The binder, an antibody Fv, covers an arginine-rich surface of the thiamine biosynthesis protein ThiS from Chlorobiales, made up of a short helix, the loops around it and a neighbouring nonpolar patch on the strands.

Target sequence: MTNQITLNGKVLPIERELTVVEFLRQQNISPDEKGIAIAINEAVINRRAWERVRIKANDRVEIVHATQGG

Starting design: VH: QVQLQESGPGLVKPSETLSLTCTVSGGSVRGRYWSWIRQPPGKGLEWIGYIFYDGTTDYNPSLKSRVTISVDTAKNQFSLNLNSVTAADTAVYYCARLNVIYDRVIGYADYMDVWGQGTPVTVSS VL: DIVMTQSPLSLPVTPGEPASMSCRSSQSVLHSDGNNDLDWYLQKPGQSPQLLIYLASIRFSGVSDRFSGSGSGTNFTLKISRVEAEDVGVYYCMQDLEDPLTFGPGTKVDIK

Predicted structure:
Amino acid sequence: MTNQITLNGKVLPIERELTVVEFLRQQNISPDEKGIAIAINEAVINRRAWERVRIKANDRVEIVHATQGG
Amino acid sequence: QVQLQESGPGLVKPSETLSLTCTVSGGSVRGRYWSWIRQPPGKGLEWIGYIFYDGTTDYNPSLKSRVTISVDTAKNQFSLNLNSVTAADTAVYYCARLNVIYDRVIGYADYMDVWGQGTPVTVSS
Amino acid sequence: DIVMTQSPLSLPVTPGEPASMSCRSSQSVLHSDGNNDLDWYLQKPGQSPQLLIYLASIRFSGVSDRFSGSGSGTNFTLKISRVEAEDVGVYYCMQDLEDPLTFGPGTKVDIK
């Protein structure tokens, strides 16, 4: 089994399927962080479903942060 | 231009299962969220649930024990099953696309931007 | 569940004049990102609902600039600057901060 994903274009190992919430915590990002969004395979994930939607091997994951002053 | 069309029986007997299908045309079910909403006669709108194209669902807790939403990517359709219906389930049933976006200036938003025309369902002996 | 209420439930209007209606939520719908997760829908007679406004104040594509939304937290207002006959219908607010998504009971707009 292939235990990797891409995160913002970079290969990252994953040990198992993770919910979006679990994945964000693994990346040291609070799920409540202001201005954050996540996309899996180019689909923006409904943030009310982050505790249920899982990131799987070979997924393309994008984390987007809105930053002030940009 | 994405269009949605509900289909299914207009009359269902009490205690049976209501089954409806929403056919998506002018676009793909993939990469999208899809919702069911209902409206009892002369009353307001009630959200039933939505499904992500990968099969992940979220349901209104008031209906969760009786509802199943599913997606068929090969047919470009998604469906609603509501078990053990009563007269209280008489309503017009709508399917809708839940659009989920992120914009650098506006931020995160979701909203139901495309709706089917609605299909009336009566639960009656 | 976040309970949505609307007032008035019936709003008779005169074409050419402004109209205003309110939506309240039982809890704040202001997300930590600073946006209010509140949408407005119009259901014209015999039609499906259509999106007017999202995030409390942003007009959806193709919606007339006669419609404007405002408010924050628990109290929201939809205004029509100049009512037209085609504005007749039921206006629903909806919160999408938390599941379950919940609609208000609607404000029915009719010509006097």
């Amino acid at each position: 089994m292939t235990n990797q994903i891409t995160l913002n274009g970079k290969v990252l190992p994953i040990e198992r399927e993770l919910t979006v919430v679990e994945f964000l915590r693994q990346q040291n990002i609070s799920p409540d962080e202001k201005g954050i969004a996540i996309a899996i395979n180019e689909a923006v994930i409904n943030r009310r479903a982050w505790e249920r939607v899982r990131i799987k091997a070979n997924d393309r994951v994008e984390i987007v942060h809105a930053t002030q002053g940009g | 231009q994405v269009q949605l069309q509900e289909s299914g029986p207009g009359l269902v007997k009490p205690s049976e299962t209501l089954s409806l299908t929403c056919t998506v045309s002018g676009g793909s079910v993939r990469g999208r969220y899809w919702s069911w909403i209902r409206q009892p006669p002369g009353k307001g709108l009630e959200w039933i649930g939505y499904i992500f194209y990968d099969g992940t669902t979220d349901y209104n807790p008031s209906l969760k024990s009786r509802v199943t939403i599913s997606v068929d990517t090969a047919k470009n359709q998604f469906s609603l099953n509501l078990n053990s219906v009563t007269a209280a389930d008489t309503a017009v049933y709508y399917c809708a696309r839940l659009n989920v976006i992120y914009d650098r200036v506006i931020g995160y938003a979701d909203y139901m931007d495309v709706w089917g025309q609605g299909t009336p369902v009566t639960v009656s002996s | 569940d976040i309970v949505m209420t609307q007032s008035p439930l019936s709003l008779p209007v005169t074409p050419g004049e402004p109209a205003s209606m309110s939506c309240r939520s039982s809890q704040s719908v202001l997300h930590s990102d600073g946006n209010n997760d509140l949408d407005w829908y119009l259901q014209k007679p015999g039609q499906s609902p259509q999106l007017l406004i999202y995030l409390a104040s942003i007009r959806f594509s193709g919606v007339s600039d006669r419609f404007s939304g405002s408010g924050s937290g628990t109290n929201f207002t939809l205004k029509i600057s100049r009512v037209e006959a085609e504005d007749v219908g039921v206006y629903y607010c909806m919160q999408d901060l938390e599941d379950p998504l919940t609609f208000g009971p609607g404000t029915k707009v009719d010509i006097k």

All structures and outcomes here are computed predictions, with nothing measured in a laboratory. Numbering runs sequentially along each chain, and binder residues are marked VH or VL.

In the starting model, target R47 forms salt bridges with VL D33 and VL D37, target R48 with VH D110 and VL D99, and target R52 with VH D58 and VL D99. VH Y33, VH Y50 and VH Y108 surround target N46, while VH Y102 lies against target A37 and V64.

The substitution VL D99->Q ranks lower than the starting design. Glutamine still rests against target R48, but its neutral amide cannot keep the salt bridges to target R48 and R52, and VH D58 also loses its packing against target R52. The charge appears to matter beyond simply filling the space.

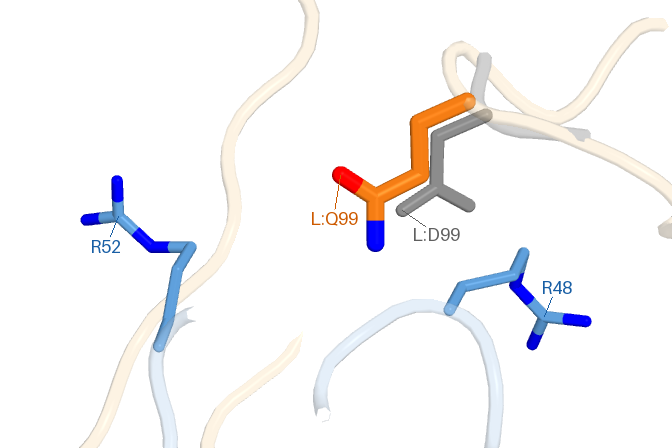
VL D99->Q is shown with the old side chain in gray, the new one in orange and target R48 and R52 in blue. Each close-up shows one of several predicted models, with close polar atoms joined by dashes; the text goes by what most predictions agree on, which may be fewer bonds.

With VH D58->Y, predicted affinity decreases sharply. The aspartate lies against target R52 and pairs with its charge, whereas the tyrosine design cannot be placed reliably on the target. A bulky, neutral ring probably sacrifices the ion pair and may crowd the arginine.

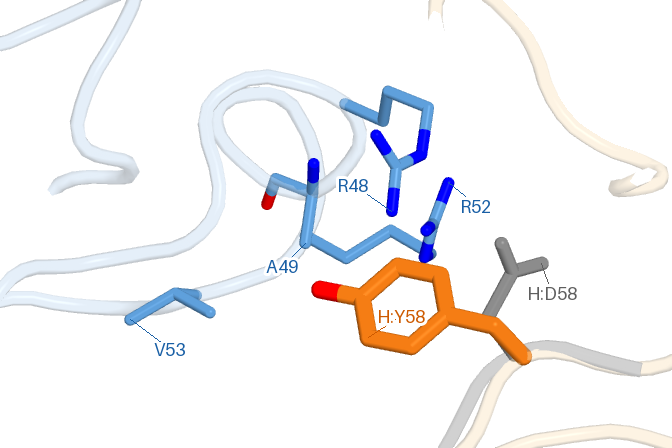
VH D58->Y is overlaid on the earlier design's pose, beside target R48, A49, R52 and V53.

VL D99->Y is predicted to bind much more weakly than the starting design. It removes the carboxylate that serves target R48 and R52, and no dependable binding geometry emerges. Since glutamine also removes the charge at a smaller cost, the ring's bulk may add a penalty of its own.

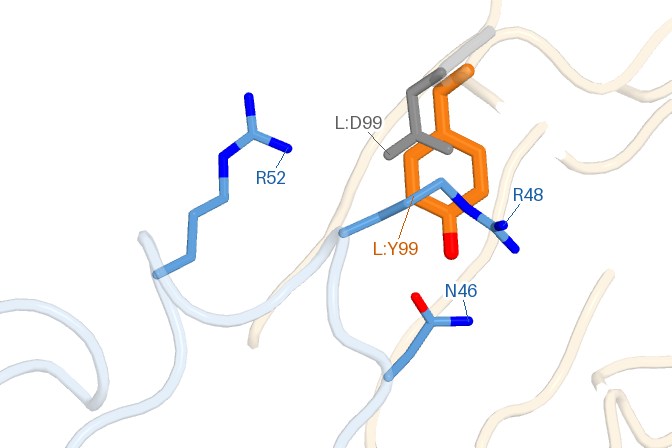
VL D99->Y appears with target N46, R48 and R52.

The design carrying VL D33->P ranks far lower. The aspartate forms a salt bridge with target R47, which proline cannot supply, and proline may also distort CDR-L1 by restricting its backbone. The modelled complex is too uncertain to separate these effects.

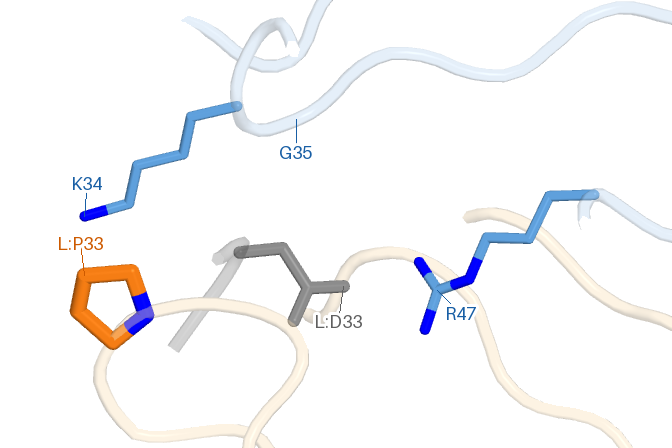
VL D33->P is superimposed on the earlier pose, near target K34, G35 and R47.

Together, VH Y102->H / VH D110->E / VL D37->E make the design much less likely to bind, by the model. Originally, VH Y102 contacts target A37 and V64 and hydrogen-bonds to the backbone of target G35 and A66, while VH D110 and VL D37 pair with target R48 and R47, respectively. The new contacts are unresolved. A smaller, more polar ring or the longer acids could be responsible, and this design cannot distinguish them.

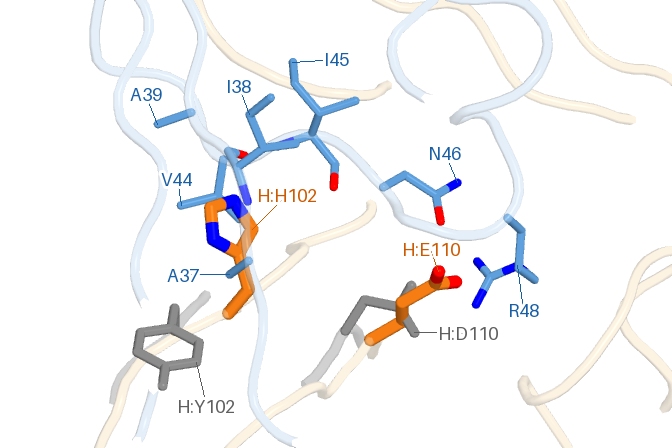
VH Y102->H / VH D110->E are overlaid on the earlier pose, with target residues including A37, V44, N46 and R48.

For VH V100->M / VH Y108->H / VL L97->D, predicted affinity decreases steeply. In the starting design, VH V100 sits against target V44 and N46, VH Y108 engages target V44, N46 and R47, and VL L97 only grazes target R48. The variant has no trustworthy placement. Disturbed packing around target V44 is plausible, but no single substitution can be blamed.

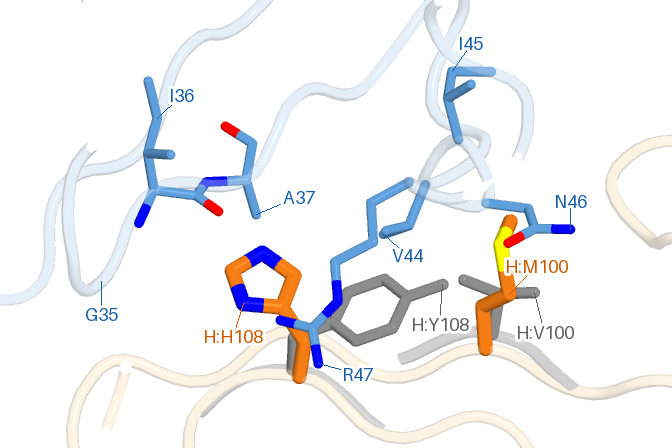
VH V100->M / VH Y108->H are placed on the earlier pose, among target residues including V44, N46 and R47.

VH G31->I ranks far below the starting design. This CDR-H1 glycine makes only glancing contact with target A43, and the isoleucine design settles into no clear orientation. So marginal a contact does not explain the loss, although a side chain branched close to the backbone may suit the loop poorly.

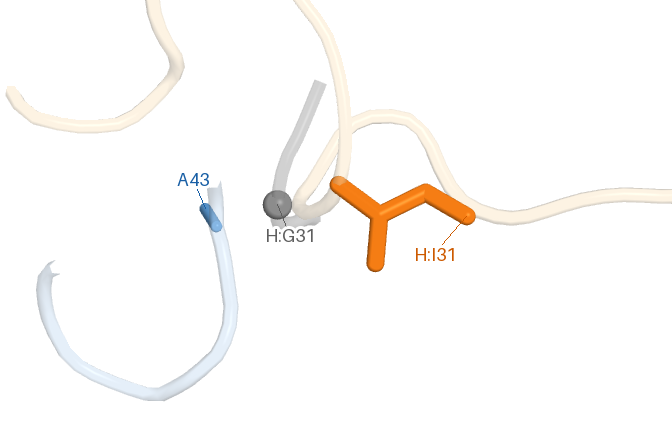
VH G31->I is superimposed on the earlier pose, next to target A43.

With VH Y108->V, the design is predicted to bind more weakly. The CDR-H3 tyrosine lies against target V44 and R47 and hydrogen-bonds to target N46 and the backbone of target R47. Valine's contacts are uncertain, but it lacks both the reach and the hydroxyl, which probably accounts for the decline.

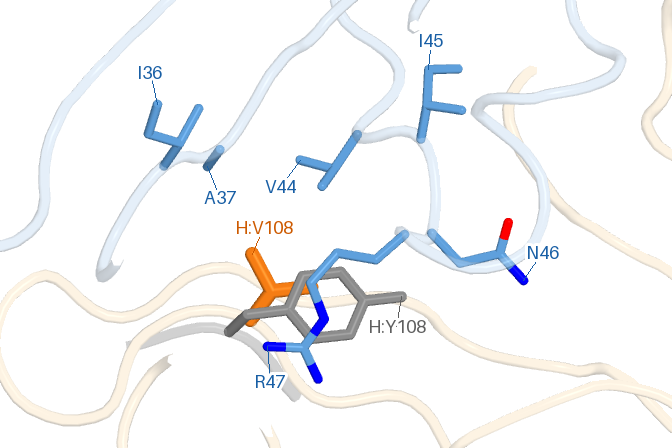
VH Y108->V is shown with target I36, A37 and V44 through R47.

By the model, VL D99->K is far less likely to bind. Lysine puts a positive charge where aspartate pairs with target R48 and R52. The prediction yields no reliable complex, but repulsion is a reasonable inference, given the milder loss with neutral glutamine.

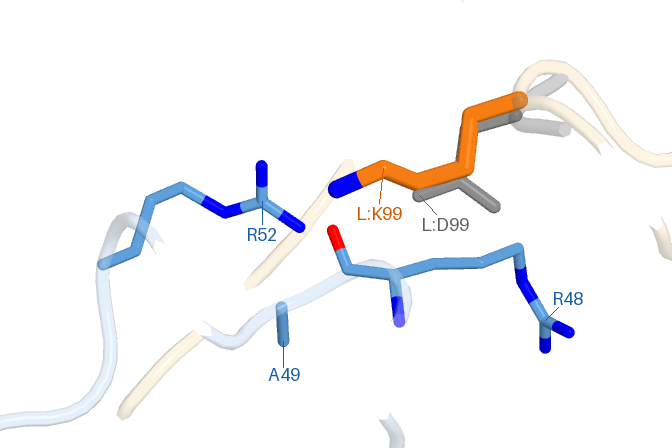
VL D99->K is overlaid on the earlier pose, with target R48, A49 and R52.

Predicted affinity decreases with VH N99->Y. Neither residue holds a consistent contact with the target from this CDR-H3 position. Elsewhere, VH Y33 gains packing against target A49 and VH F52 against target V53, so the contacts leave the loss unexplained.

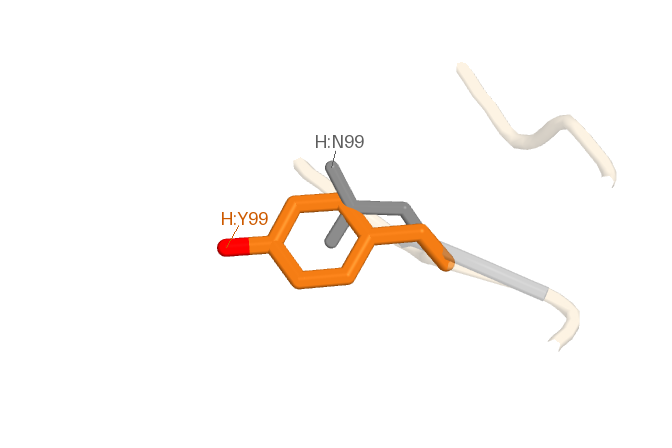
VH N99->Y is shown with no target residue near enough to draw.

VH Y50->W ranks higher than the starting design and becomes the best design so far. The CDR-H2 tyrosine contacts target N46 and hydrogen-bonds to target N46 and R48. Tryptophan gives these up and rests against target A49 in the helix. Covering that small nonpolar side chain with a broader ring may be worth more than the lost polar contacts.

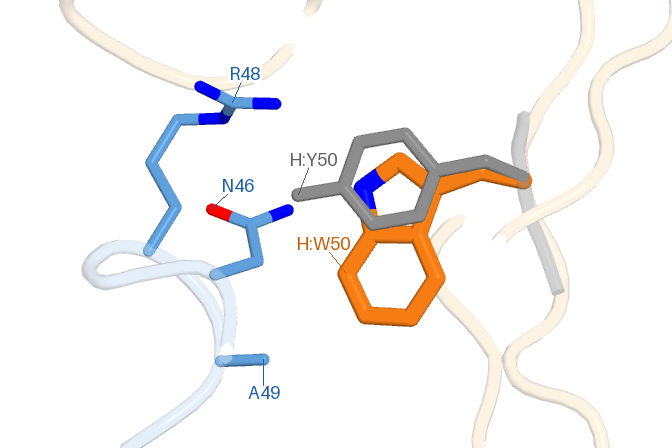
VH Y50->W appears with target N46, R48 and A49.

On this new background, VH T56->V leaves predicted affinity about the same and is not retained. Threonine touches target R52 and V53, while the similarly sized valine keeps only the contact with target V53. The hydroxyl seems to contribute little.

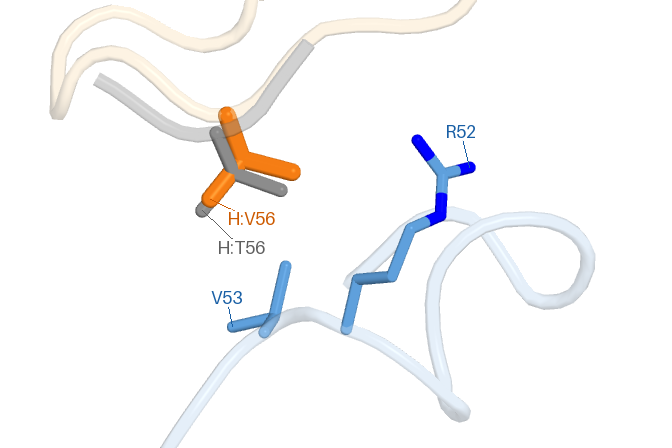
VH T56->V is shown beside target R52 and V53.

The combination VH G31->R / VH T56->V / VL S32->N is predicted to bind more tightly than the best design so far, and all three substitutions are carried forward. VH R31 packs against target A43, which glycine scarcely reaches, and VH V56 contacts target R52 and V53 as threonine does. Where serine only brushes target K34, VL N32 lies against it and hydrogen-bonds to the backbone of target D32. Because VH T56->V alone makes little difference, the gain probably involves one or both of the others, though neither is tested separately.

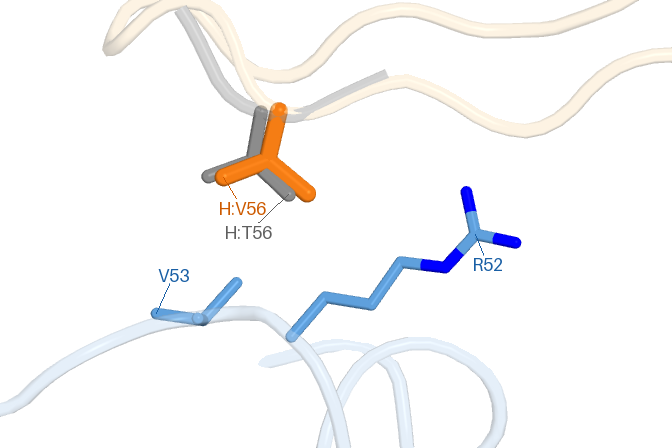
VH T56->V, one substitution of the combination, is drawn with target R52 and V53.

Adding VH Y33->I makes the design less likely to bind, by the model. Isoleucine preserves the packing against target N46 but cannot reproduce tyrosine's hydrogen bond to that residue's backbone. This is the likely cost, and a contact gained between VL L101 and target R48 does not offset it.

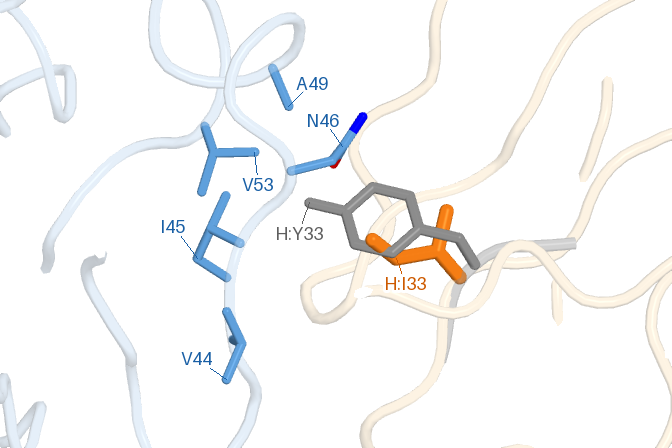
VH Y33->I is shown among target V44, I45, N46, A49 and V53.

VL D37->E ranks about level with the best design so far, so the aspartate stays. Either acid forms a salt bridge with target R47, suggesting that the site can absorb an extra methylene when the charge is preserved.

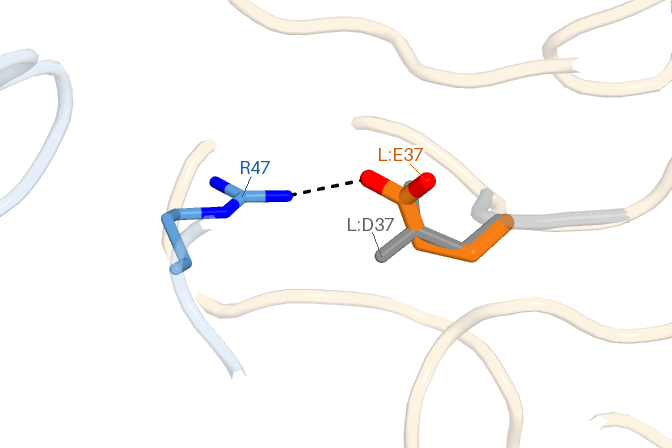
VL D37->E appears next to target R47.

With VH D110->E, predicted affinity is essentially unchanged, and the substitution is not adopted. Glutamate maintains the salt bridge to target R48, while VH R31 loses its packing against target A43. Each glutamate is therefore tolerated singly. This casts suspicion on VH Y102->H in the earlier triple substitution, although the background differs and a joint effect remains possible.

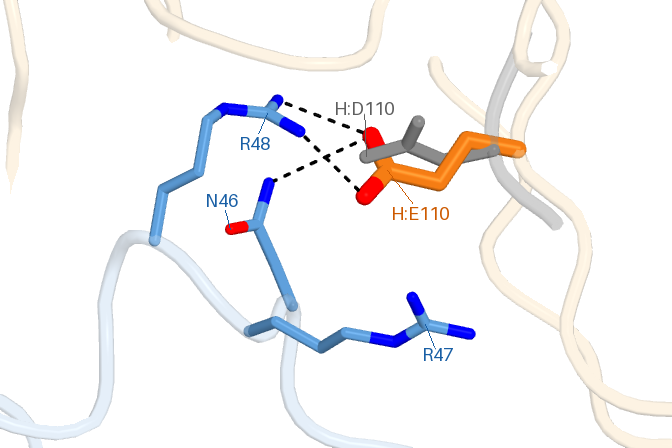
VH D110->E is drawn with target N46, R47 and R48.

Predicted affinity increases with VH Y102->F, which joins the best design so far. Tyrosine contacts target A37 and V64 and hydrogen-bonds to the backbone of target A66. Phenylalanine loses that bond but extends its packing to target V44, H65 and A66, and the backbone of VH R104 gains hydrogen bonding to target T67. Without the hydroxyl, the ring apparently settles more fully into this largely nonpolar patch.

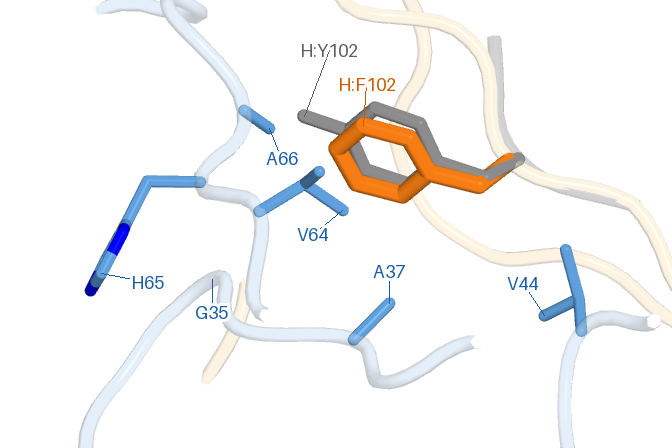
VH Y102->F is shown with target G35, A37, V44, V64, H65 and A66.

VL D99->S ranks lower than the best design so far and is set aside. In this background the aspartate lies against target R48 and forms a salt bridge with it, whereas serine hardly reaches it. VH D110 gains a hydrogen bond to target N46, but the result again points to a need for negative charge at VL position 99.

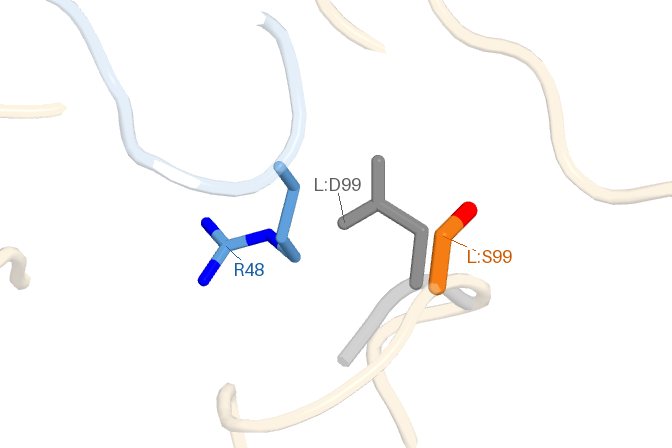
VL D99->S appears beside target R48.

The best design overall carries VH G31->R / VH Y50->W / VH T56->V / VH Y102->F / VL S32->N. It ranks far higher than the starting design, and its interface is predicted with moderate confidence.

Final design: VH: QVQLQESGPGLVKPSETLSLTCTVSGGSVRRRYWSWIRQPPGKGLEWIGWIFYDGVTDYNPSLKSRVTISVDTAKNQFSLNLNSVTAADTAVYYCARLNVIFDRVIGYADYMDVWGQGTPVTVSS VL: DIVMTQSPLSLPVTPGEPASMSCRSSQSVLHNDGNNDLDWYLQKPGQSPQLLIYLASIRFSGVSDRFSGSGSGTNFTLKISRVEAEDVGVYYCMQDLEDPLTFGPGTKVDIK

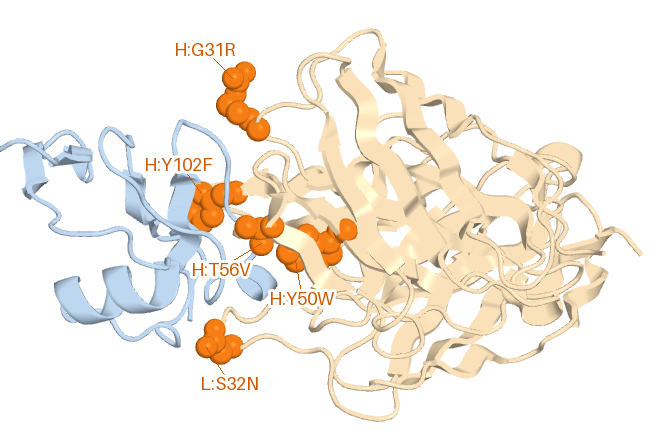
The whole final complex is shown with the target in pale blue, the binder in pale orange and the side chains that differ from the start as orange spheres.

The predictions favor a binder that meets this target's arginines with acids: VL D33 and VL D37 for target R47, VH D110 and VL D99 for target R48, and VH D58 for target R52. Glutamate serves about equally well at VL 37 or VH 110 when introduced singly.

Around these charges, they favor aromatic side chains matched to the local surface. Phenylalanine at VH 102 suits the patch around target A37, V44 and V64, and tryptophan at VH 50 covers target A49. Tyrosine is preferred to the aliphatic residues tried at VH 33 and VH 108, where it both packs and hydrogen-bonds to the target backbone. VH 56 accepts threonine or valine. VL N32 and VH R31 are supported only as part of a combination, and of the two, only VL N32 keeps clear target contacts in the final model.

The predictions disfavor neutral or positive replacements for VL D99, tyrosine at VH 58 and proline at VL 33, all of which remove an acid facing an arginine. Isoleucine at VH 31 and tyrosine at VH 99 are also best avoided, as both lower predicted affinity even though the residues they replace have little contact with the target.